# Side-chain recognition between a minibinder and TsaE

The starting design was a 79-residue minibinder set against the tRNA threonylcarbamoyladenosine biosynthesis protein TsaE from Sphingomonadales. The structures and binding effects described here were all predicted by computation, and none was measured.

Target sequence, possibly one domain of the protein: MWLADEAATENAGRLLSKVIATGDVVALSGPLGAGKTGFARGLIEGLGFEGEVPSPSFGLVIPYAFPDVRVPVWHIDLYRLDEMAEVDELGLDDAREDNALVIEWAERMGSQLWEDALLIDLAVEGTGRRLTARVPPSWKGRWPIL

Starting binder sequence: SRVRRRMASIARLFARFVRRLLREFLGLELDTSGKTFDELVAIARAALAKLPPDDEAVRDGVNRVTPYAKVWQYLRSLQ

A model of the two together, with the target as the first chain:
């Protein structure tokens, strides 16, 4: 899917907000500046959030819950991850019981990334971005982006 | 209970955030074991108050304290 600008990237995230549910994992990959935070912003705003949706930065996680969003979400950014052991400390398996996870730089999880995660890659292409996805069986019938 | 488990997760994440905040901006290593969520909020706010008020780090820090505090308040209201 071609994304001409930042608004298109945010809208793609907003489309996903209509089908995301507790326990889902959205894994975002791509180079710095490819629009991962813009996609996450569109998604979280699409869940009803009114406010800034910044990168989680050095804290790695920003949590969102009712009533600010209709589906609780952890916005995770692994760019500043120092060691893989830090991923274990986040308790992400437990977090999935009560939240959806939106993970920027998810490739840094390596084999710890769940097989049922929706994988979204954003690549720079000309003046815009190319979105590609690996849609696991648990997302079949829910994936809104063709 | 499920609410207690969710509160424990938020407190653990916030403790981690506070440790990184102090390390990154004040060069301090904090032992967060045994501290309550409210104590950690007070520590984070005191740390941010030691930084220049127009510093981008202060704005970034405040923007991360608020989401944790809001989630904590919501979960607490469910008990």
């Amino acid at each position: 899917m071609w994304l001409a600008d930042e608004a298109a990237t945010e809208n793609a995230g907003r489309l996903l907000s209509k089908v995301i549910a507790t326990g889902d994992v959205v894994a975002l990959s791509g180079p710095l500046g490819a629009g991962k935070t813009g996609f996450a912003r569109g998604l979280i705003e699409g869940l009803g959030f009114e406010g800034e949706v910044p990168s989680p930065s050095f804290g790695l996680v920003i949590p969102y819950a009712f009533p600010d969003v209709r589906v609780p979400v952890w916005h995770i950014d692994l760019y500043r991850l120092d060691e893989m052991a830090e991923v274990d400390e986040l308790g992400l398996d437990d977090a999935r019981e009560d939240n959806a996870l939106v993970i920027e730089w998810a490739e840094r999880m390596g084999s710890q990334l769940w097989e049922d995660a929706l994988l979204i890659d954003l690549a720079v292409e000309g003046t815009g971005r190319r979105l590609t996805a690996r849609v696991p069986p648990s997302w079949k019938g829910r994936w809104p982006i063709l | 209970s499920r609410v207690r488990r969710r509160m424990a997760s938020i407190a653990r994440l916030f403790a981690r955030f506070v440790r990184r905040l102090l390390r990154e901006f004040l060069g301090l290593e904090l032992d967060t074991s045994g501290k309550t969520f409210d104590e950690l909020v007070a520590i984070a706010r005191a740390a941010l108050a030691k930084l220049p008020p127009d510093d981008e780090a202060v704005r970034d820090g405040v923007n991360r304290v608020t989401p944790y505090a809001k989630v904590w308040q919501y979960l607490r209201s469910l008990q």

The binder presented helices 1 and 3 to the target. Along helix 1, Arg2, Arg5 and Arg6 faced an acidic patch around target Asp98, while Ile10 and Leu13 met a nonpolar surface formed by target Val61, Pro63, Trp74 and Leu90. Farther along, binder Phe17, Arg20, Leu21 and Phe25 gathered around Phe58 in a target loop. Helix 3 followed the target strand from Val61 to Tyr64 and reached the loops at either end.

Each trial applied one or more swaps to the baseline, the best design up to that point.

## Trial 1: R2E/I10R

What R2E/I10R did, in the prediction, was reduce binding sharply. In helix 1, Arg2 had formed a salt bridge with target Asp98, and Ile10 had rested on target Pro63. The variant could not be placed reliably, so its contacts were unknown. An acid facing an acidic patch and a charge on a nonpolar surface were both plausible liabilities, and neither swap was kept.

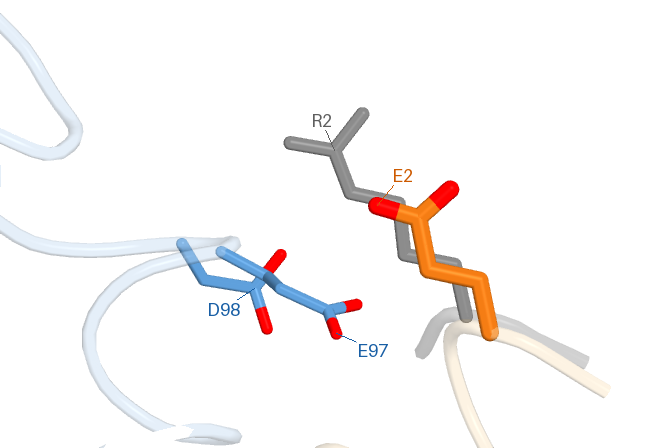
R2E near target Glu97 and Asp98, with the old side chain in gray, the new one in orange and target residues in blue. Each close-up shows one of several predicted models, with close polar atoms joined by dashes; only those that persist from model to model count as bonds in the text.

## Trial 2: R2Y

Due to R2Y, the modelled interaction was undermined. Tyrosine still lay against target Asp98, but offered a hydrogen bond in place of the salt bridge. A neutral hydroxyl was probably a poorer partner for the carboxylate in this setting. The starting design remained the baseline.

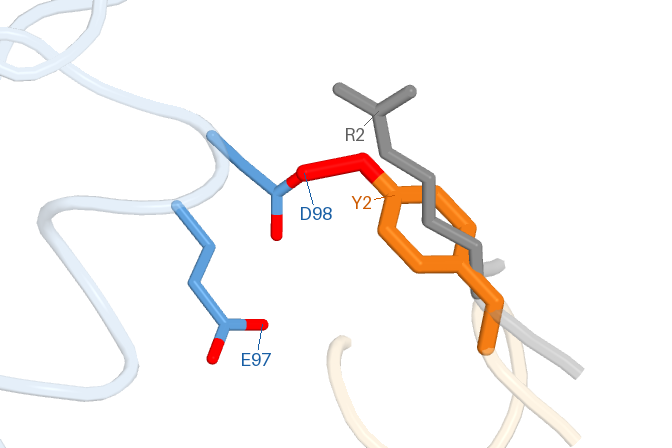
R2Y beside target Glu97 and Asp98.

## Trial 3: R20D/Y68S

When R20D/Y68S was tried, binding dropped steeply, per the model. Arg20 in helix 1 had paired with target Asp82 and Glu86 and engaged Phe58, including its backbone. Tyr68 in helix 3 had touched target Pro63 and hydrogen-bonded to the Val61 backbone. No dependable arrangement of the complex emerged, and the pair was dropped. Charge repulsion, the missing aromatic ring or both could have been responsible.

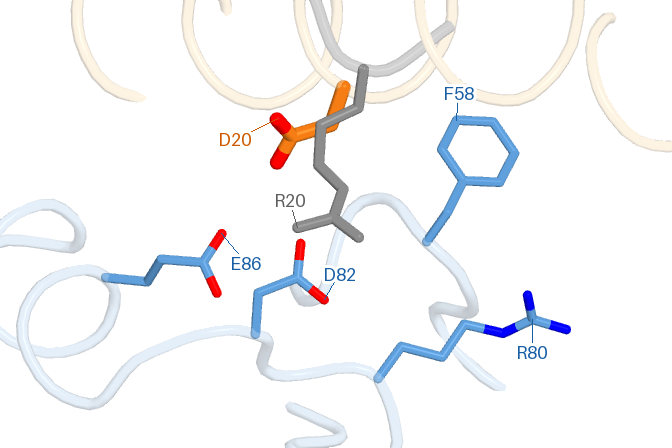
R20D, overlaid on the earlier design's pose, with target Phe58, Arg80, Asp82 and Glu86.

## Trial 4: R6K

There was reason to expect that R6K made binding stronger. Arg6 in helix 1 had only leaned against target Asp98, whereas lysine also formed a salt bridge with it. Binder Arg5 gave up its own bridge to that acid, and binder Asn63 gained contact with target Glu52. The more compact charged group may have fitted the site more readily. Lys6 entered the baseline.

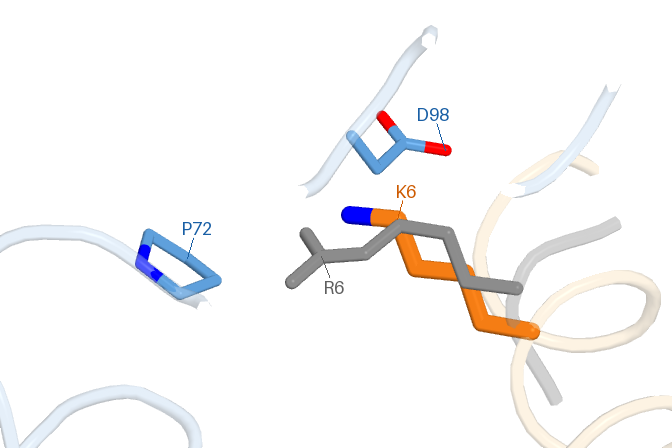
R6K with target Pro72 and Asp98.

## Trial 5: R64T

Predicted affinity after R64T was improved. Threonine, in helix 3, kept the contact with target Ile62 but lost arginine's hydrogen bond to the target Ser55 backbone. Meanwhile binder Asp60 settled against target Pro54, and binder Tyr68 against target Val61. A small branched side chain perhaps let the helix seat more closely, outweighing the lost bond. Thr64 was carried forward.

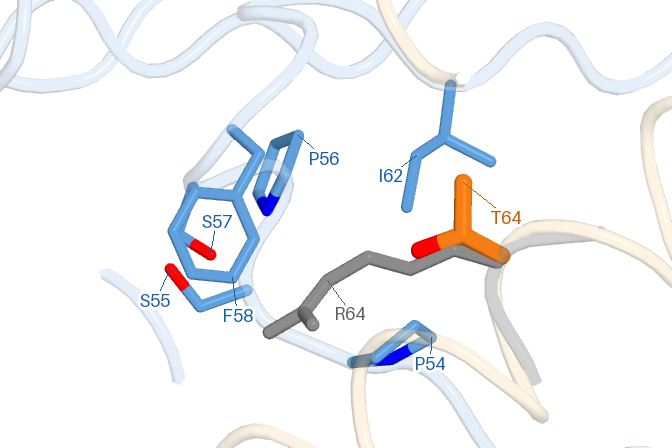
R64T with target Pro54, Ser55, Pro56 and Ile62.

## Trial 6: Y68F/V71T

Carrying Y68F/V71T, the binder was predicted to bind better than the baseline. In helix 3, Phe68 still covered target Val61 and Pro63, without tyrosine's hydrogen bond to the Val61 backbone. Binder Thr71, about the size of valine, lost touch with target Tyr64 but hydrogen-bonded to the Pro63 backbone. In helix 1, Arg5 and Lys6 gained contacts with target Asp94.

The polar link to the strand had thus moved along the helix, possibly to a better position, although neither swap could be credited alone. Both joined the baseline.

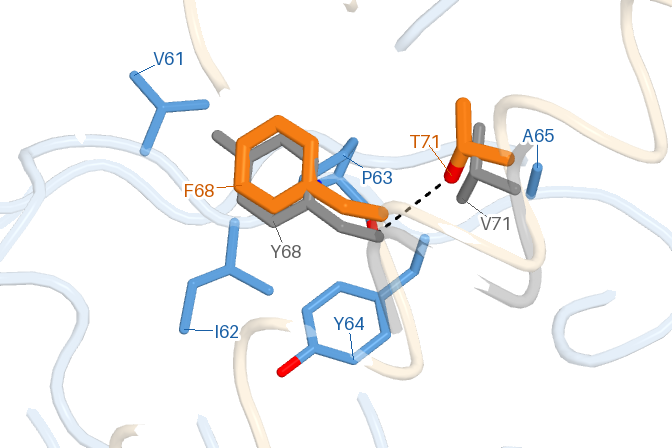
Y68F and V71T along target residues Val61 to Ala65.

## Trial 7: L21F

What L21F did, essentially, was leave predicted binding as it was. Leu21 in helix 1 had touched target Phe58, but phenylalanine found no lasting partner. Binder Thr71 also lost its backbone hydrogen bond, while binder Arg59 met target Glu52. The leucine contact therefore seemed dispensable, but with nothing gained the baseline stood.

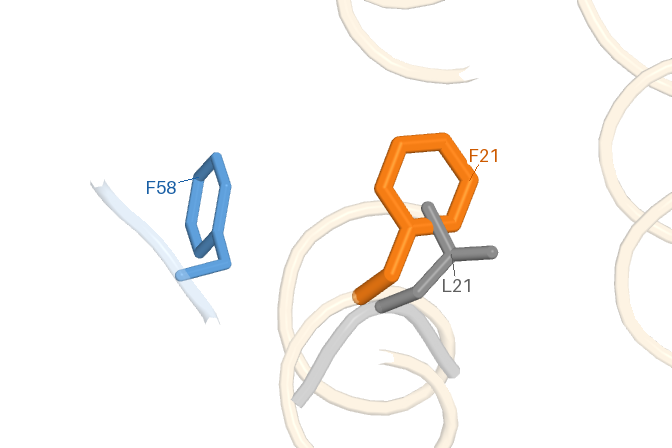
L21F near target Phe58.

## Trial 8: R5N/L13W

Due to R5N/L13W, the computed interaction was weakened. In helix 1, Asn5 lost arginine's salt bridges to target Asp94 and Glu97. Trp13 retained leucine's partners and spread onto target Gly59 and Leu60, while binder Lys6 let go of target Asp94. Lost charge or crowding by the large indole might explain the result, and the pair was discarded.

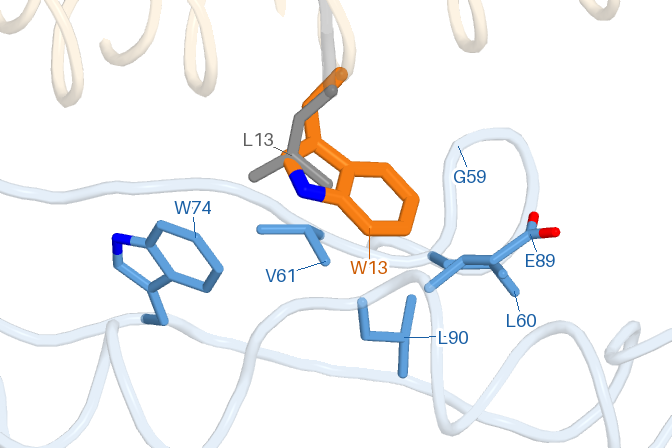
L13W among target Gly59, Leu60, Val61, Trp74 and Leu90.

## Trial 9: K6Q/T71V

K6Q/T71V was tried, and binding fell in the model. Binder Lys6 had been bridging target Asp94, Glu97 and Asp98, whereas glutamine merely rested on Asp98. In helix 3, Val71 regained target Tyr64 but could not hydrogen-bond to the Pro63 backbone. Polar contacts had gone from both helices, and either loss could have mattered. Neither swap was retained.

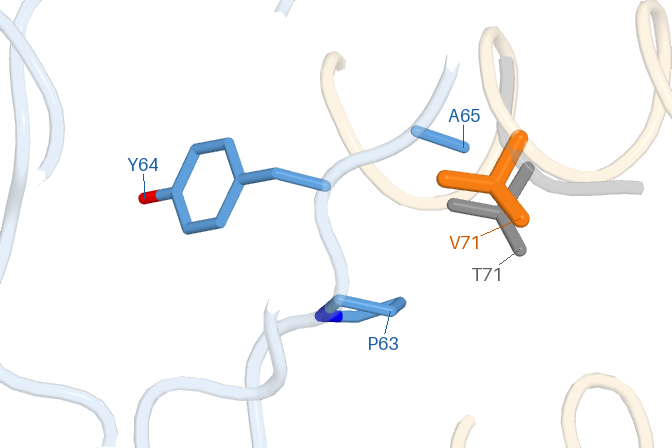
T71V with target Pro63, Tyr64 and Ala65.

## Trial 10: R12N

There was reason to expect that R12N made binding neither stronger nor weaker. Arg12 in helix 1 had only grazed target Glu89, and asparagine made no persistent contact, which suggested a peripheral position. Binder Arg5 also lost its bridges to target Asp94 and Glu97 without evident cost. The baseline kept Arg12.

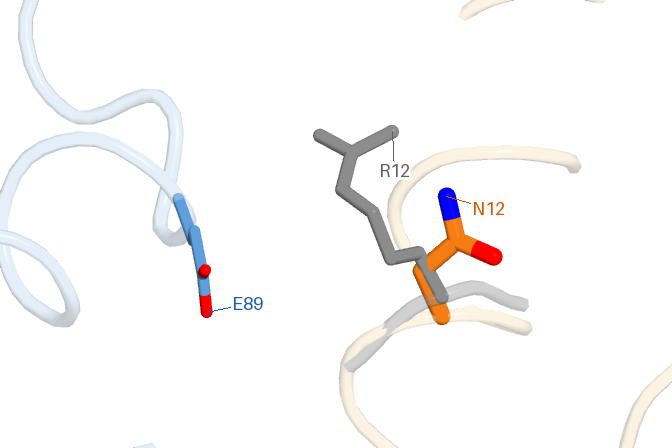
R12N near target Glu89.

## Trial 11: P67Q

Computed affinity after P67Q was unchanged. Glutamine in helix 3 preserved proline's contacts with target Ile62 and Tyr64 and extended to Phe49. Elsewhere, binder Asn63 slipped off target Pro54 and binder Thr71 lost its backbone hydrogen bond. Gains and losses may have cancelled, and Pro67 stayed.

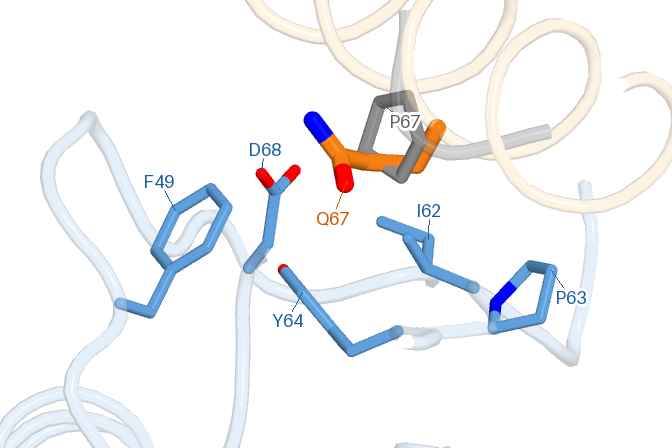
P67Q with target Phe49, Ile62 and Tyr64.

## Trial 12: F17I/N63R

Carrying F17I/N63R, the binder was predicted to bind far worse than the baseline. In helix 1, Ile17 touched target Gly59 instead of Phe58. In helix 3, Arg63 turned a hydrogen bond with target Glu52 into a salt bridge and remained against Pro54. Binder Lys6 also parted from target Asp94. Loss of the contact between aromatic rings was a likely cause, though the swaps were not tested apart. Both were dropped.

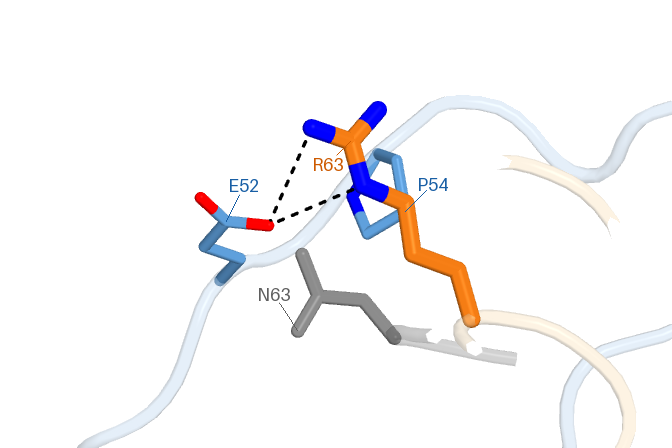
N63R with target Glu52 and Pro54.

## Trial 13: R2Y

With R2Y on this baseline, the modelled interaction was undisturbed. Binder Tyr2 exchanged salt bridges to target Glu97 and Asp98 for a hydrogen bond to Asp98. The same swap had been costly in trial 2, but binder Lys6 now paired with this acidic patch and may have made the charge at position 2 less necessary. Arg2 was kept.

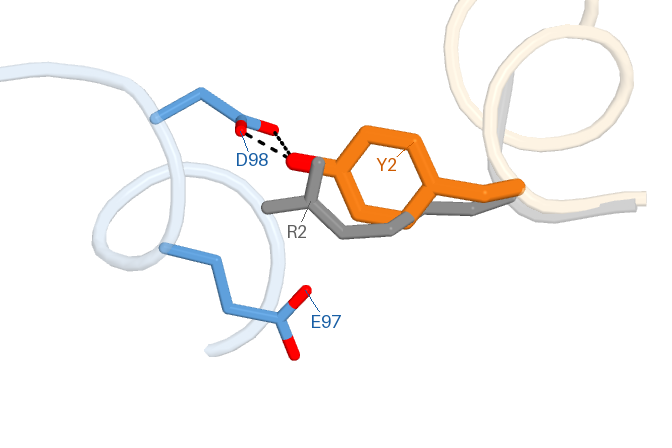
R2Y with target Glu97 and Asp98.

## Trial 14: K6Q/K70R

What K6Q/K70R did was leave expected binding about where it was. Binder Gln6 again lacked lysine's salt bridges, while Arg70 in helix 3 reproduced the pairing with target Asp68. Set beside trial 9, this pointed toward T71V as the costly swap there, unless Arg70 was compensating here in a way the contacts did not show. The baseline was unchanged.

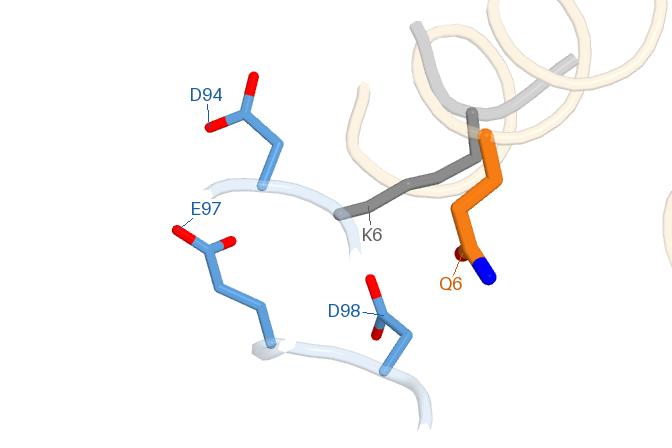
K6Q facing target Asp94, Glu97 and Asp98.

## Trial 15: I10F/L21Y

When I10F/L21Y was tried, binding dropped, per the model. Both helix 1 positions kept their partners, with Phe10 on target Pro63 and Trp74 and Tyr21 on target Phe58, so the local contacts did not explain the decline. Binder Arg5 and Lys6 lost their bridges to target Asp94, hinting that the added bulk had shifted the helix. The pair was set aside.

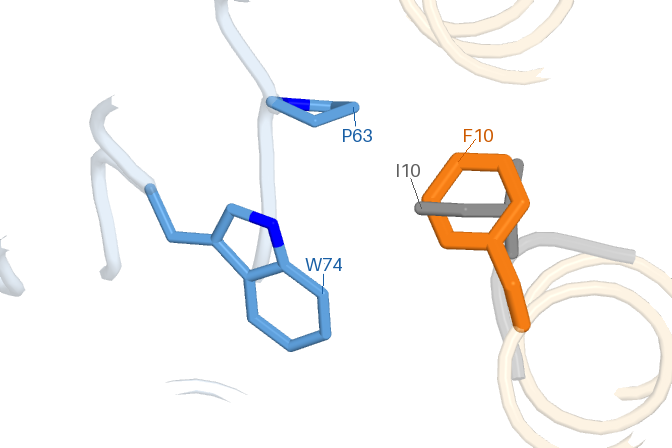
I10F against target Pro63 and Trp74.

## Trial 16: R16N/Y74M

There was reason to expect that R16N/Y74M made binding weaker. Arg16 in helix 1 had lain along target Leu60 and paired with Glu86 and Glu89, whereas the short, neutral asparagine hydrogen-bonded to the target Gly59 backbone. In helix 3, Met74 only brushed target Ala65 and Phe66, which tyrosine had covered. Lost charge pairing and lost surface contact may both have contributed. Neither swap went forward.

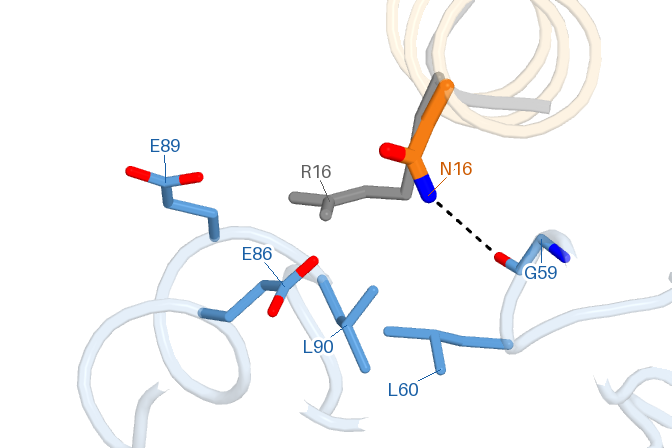
R16N with target Gly59, Leu60, Glu86 and Glu89.

## Trial 17: D60L/T71W

Predicted affinity after D60L/T71W was greatly reduced. In helix 3, Leu60 sat against target Pro54 as aspartate had. Binder Trp71 reached additional target residues, Tyr64, Pro72 and Asn99, but lacked the hydrogen bond to the Pro63 backbone. Its neighbours Pro67 and Tyr74 lost contact with target Tyr64 and Ala65, respectively, as though the indole had propped the helix away from the strand. The baseline stood.

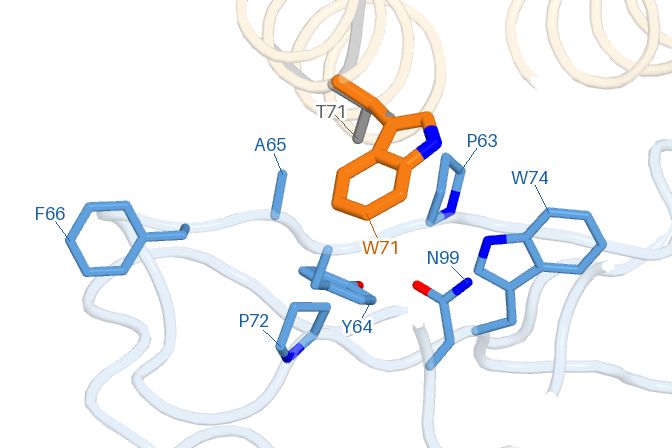
T71W with target Pro63, Tyr64, Ala65, Pro72 and Asn99.

## Trial 18: T71H

Carrying T71H, the binder was expected to bind far worse than the baseline. Histidine touched only target Ala65, losing both the close fit against Pro63 and the hydrogen bond to its backbone. Binder Arg5 also lost its salt bridges. Since that hydrogen bond had vanished harmlessly in trials 7 and 11, size and shape probably mattered more here than the bond alone. Thr71 was retained.

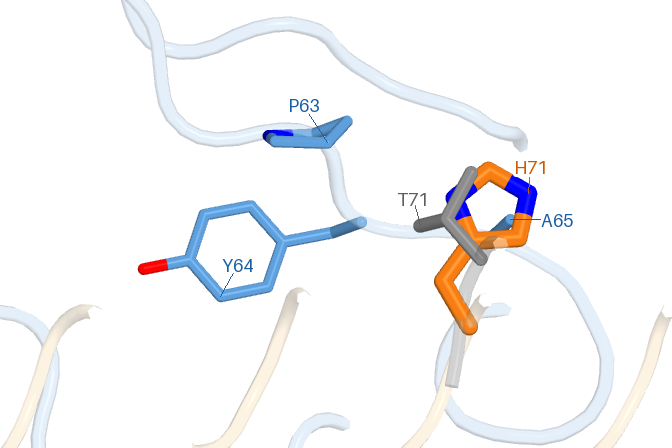
T71H beside target Pro63, Tyr64 and Ala65.

## Trial 19: F17N/R20W

What F17N/R20W did was reduce predicted binding. In helix 1, Asn17 met target Gly59 instead of Phe58, as isoleucine had. Trp20 stayed on target Phe58 but could not form arginine's salt bridges with Asp82 and Glu86. Binder Glu24 and Phe25 also came away from target Phe58, suggesting that the cluster around this ring had loosened. The swaps were not kept.

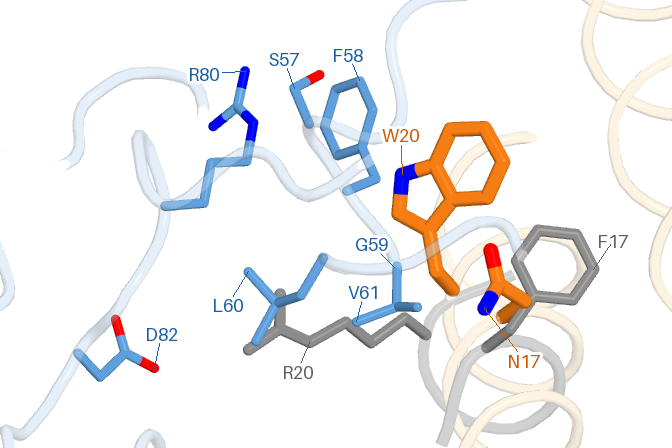
F17N and R20W with target Phe58, Gly59, Arg80 and Asp82.

## The final design

The best design overall was the baseline established in trial 6. It carried R6K/R64T/Y68F/V71T and was predicted to bind far better than the start, with a confidently modelled interface.

Final binder sequence: SRVRRKMASIARLFARFVRRLLREFLGLELDTSGKTFDELVAIARAALAKLPPDDEAVRDGVNTVTPFAKTWQYLRSLQ

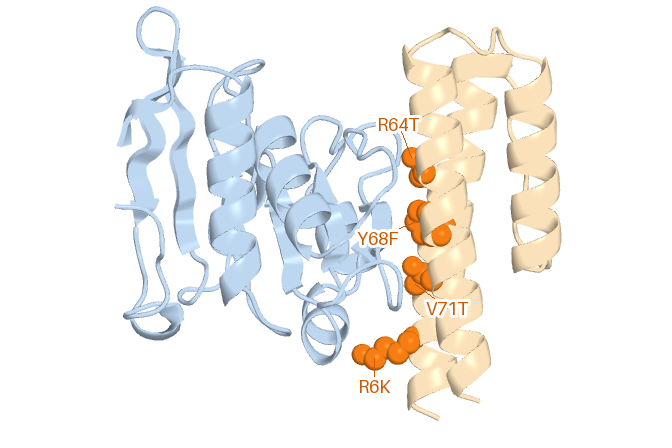
The final complex, with the target in pale blue, the binder in pale orange and the side chains that differ from the start as orange spheres.

## What TsaE wants from a binder

Along helix 1, the predictions favored positive charges flanking a nonpolar middle. Binder Arg2, Arg5 and Lys6 shared the patch of target Asp94, Glu97 and Asp98, where lysine outperformed arginine at position 6 and an individual charge could sometimes be spared. Binder Arg16 and Arg20 served target Asp82, Glu86 and Glu89, and every variant that replaced either did worse. Aliphatic Ile10 and Leu13 were favored in the middle of the helix, along with aromatic Phe17 against target Phe58. The evidence at positions 10, 13, 16, 17 and 20 came only from paired swaps.

Along helix 3, the predictions favored small side chains against the target strand: Thr64 on target Ile62 and Thr71 on target Pro63. Binder Phe68 and Tyr74 supplied aromatic surface, and a positive residue at position 70 paired with target Asp68. Binder positions 12, 21 and 67 tolerated the single swaps tried.

The predictions argued most directly against a bulky ring at binder position 71. With less certainty, they also disfavored acids facing the target's acidic patches, large aromatics at positions 10 and 13, and removal of the ring at position 17.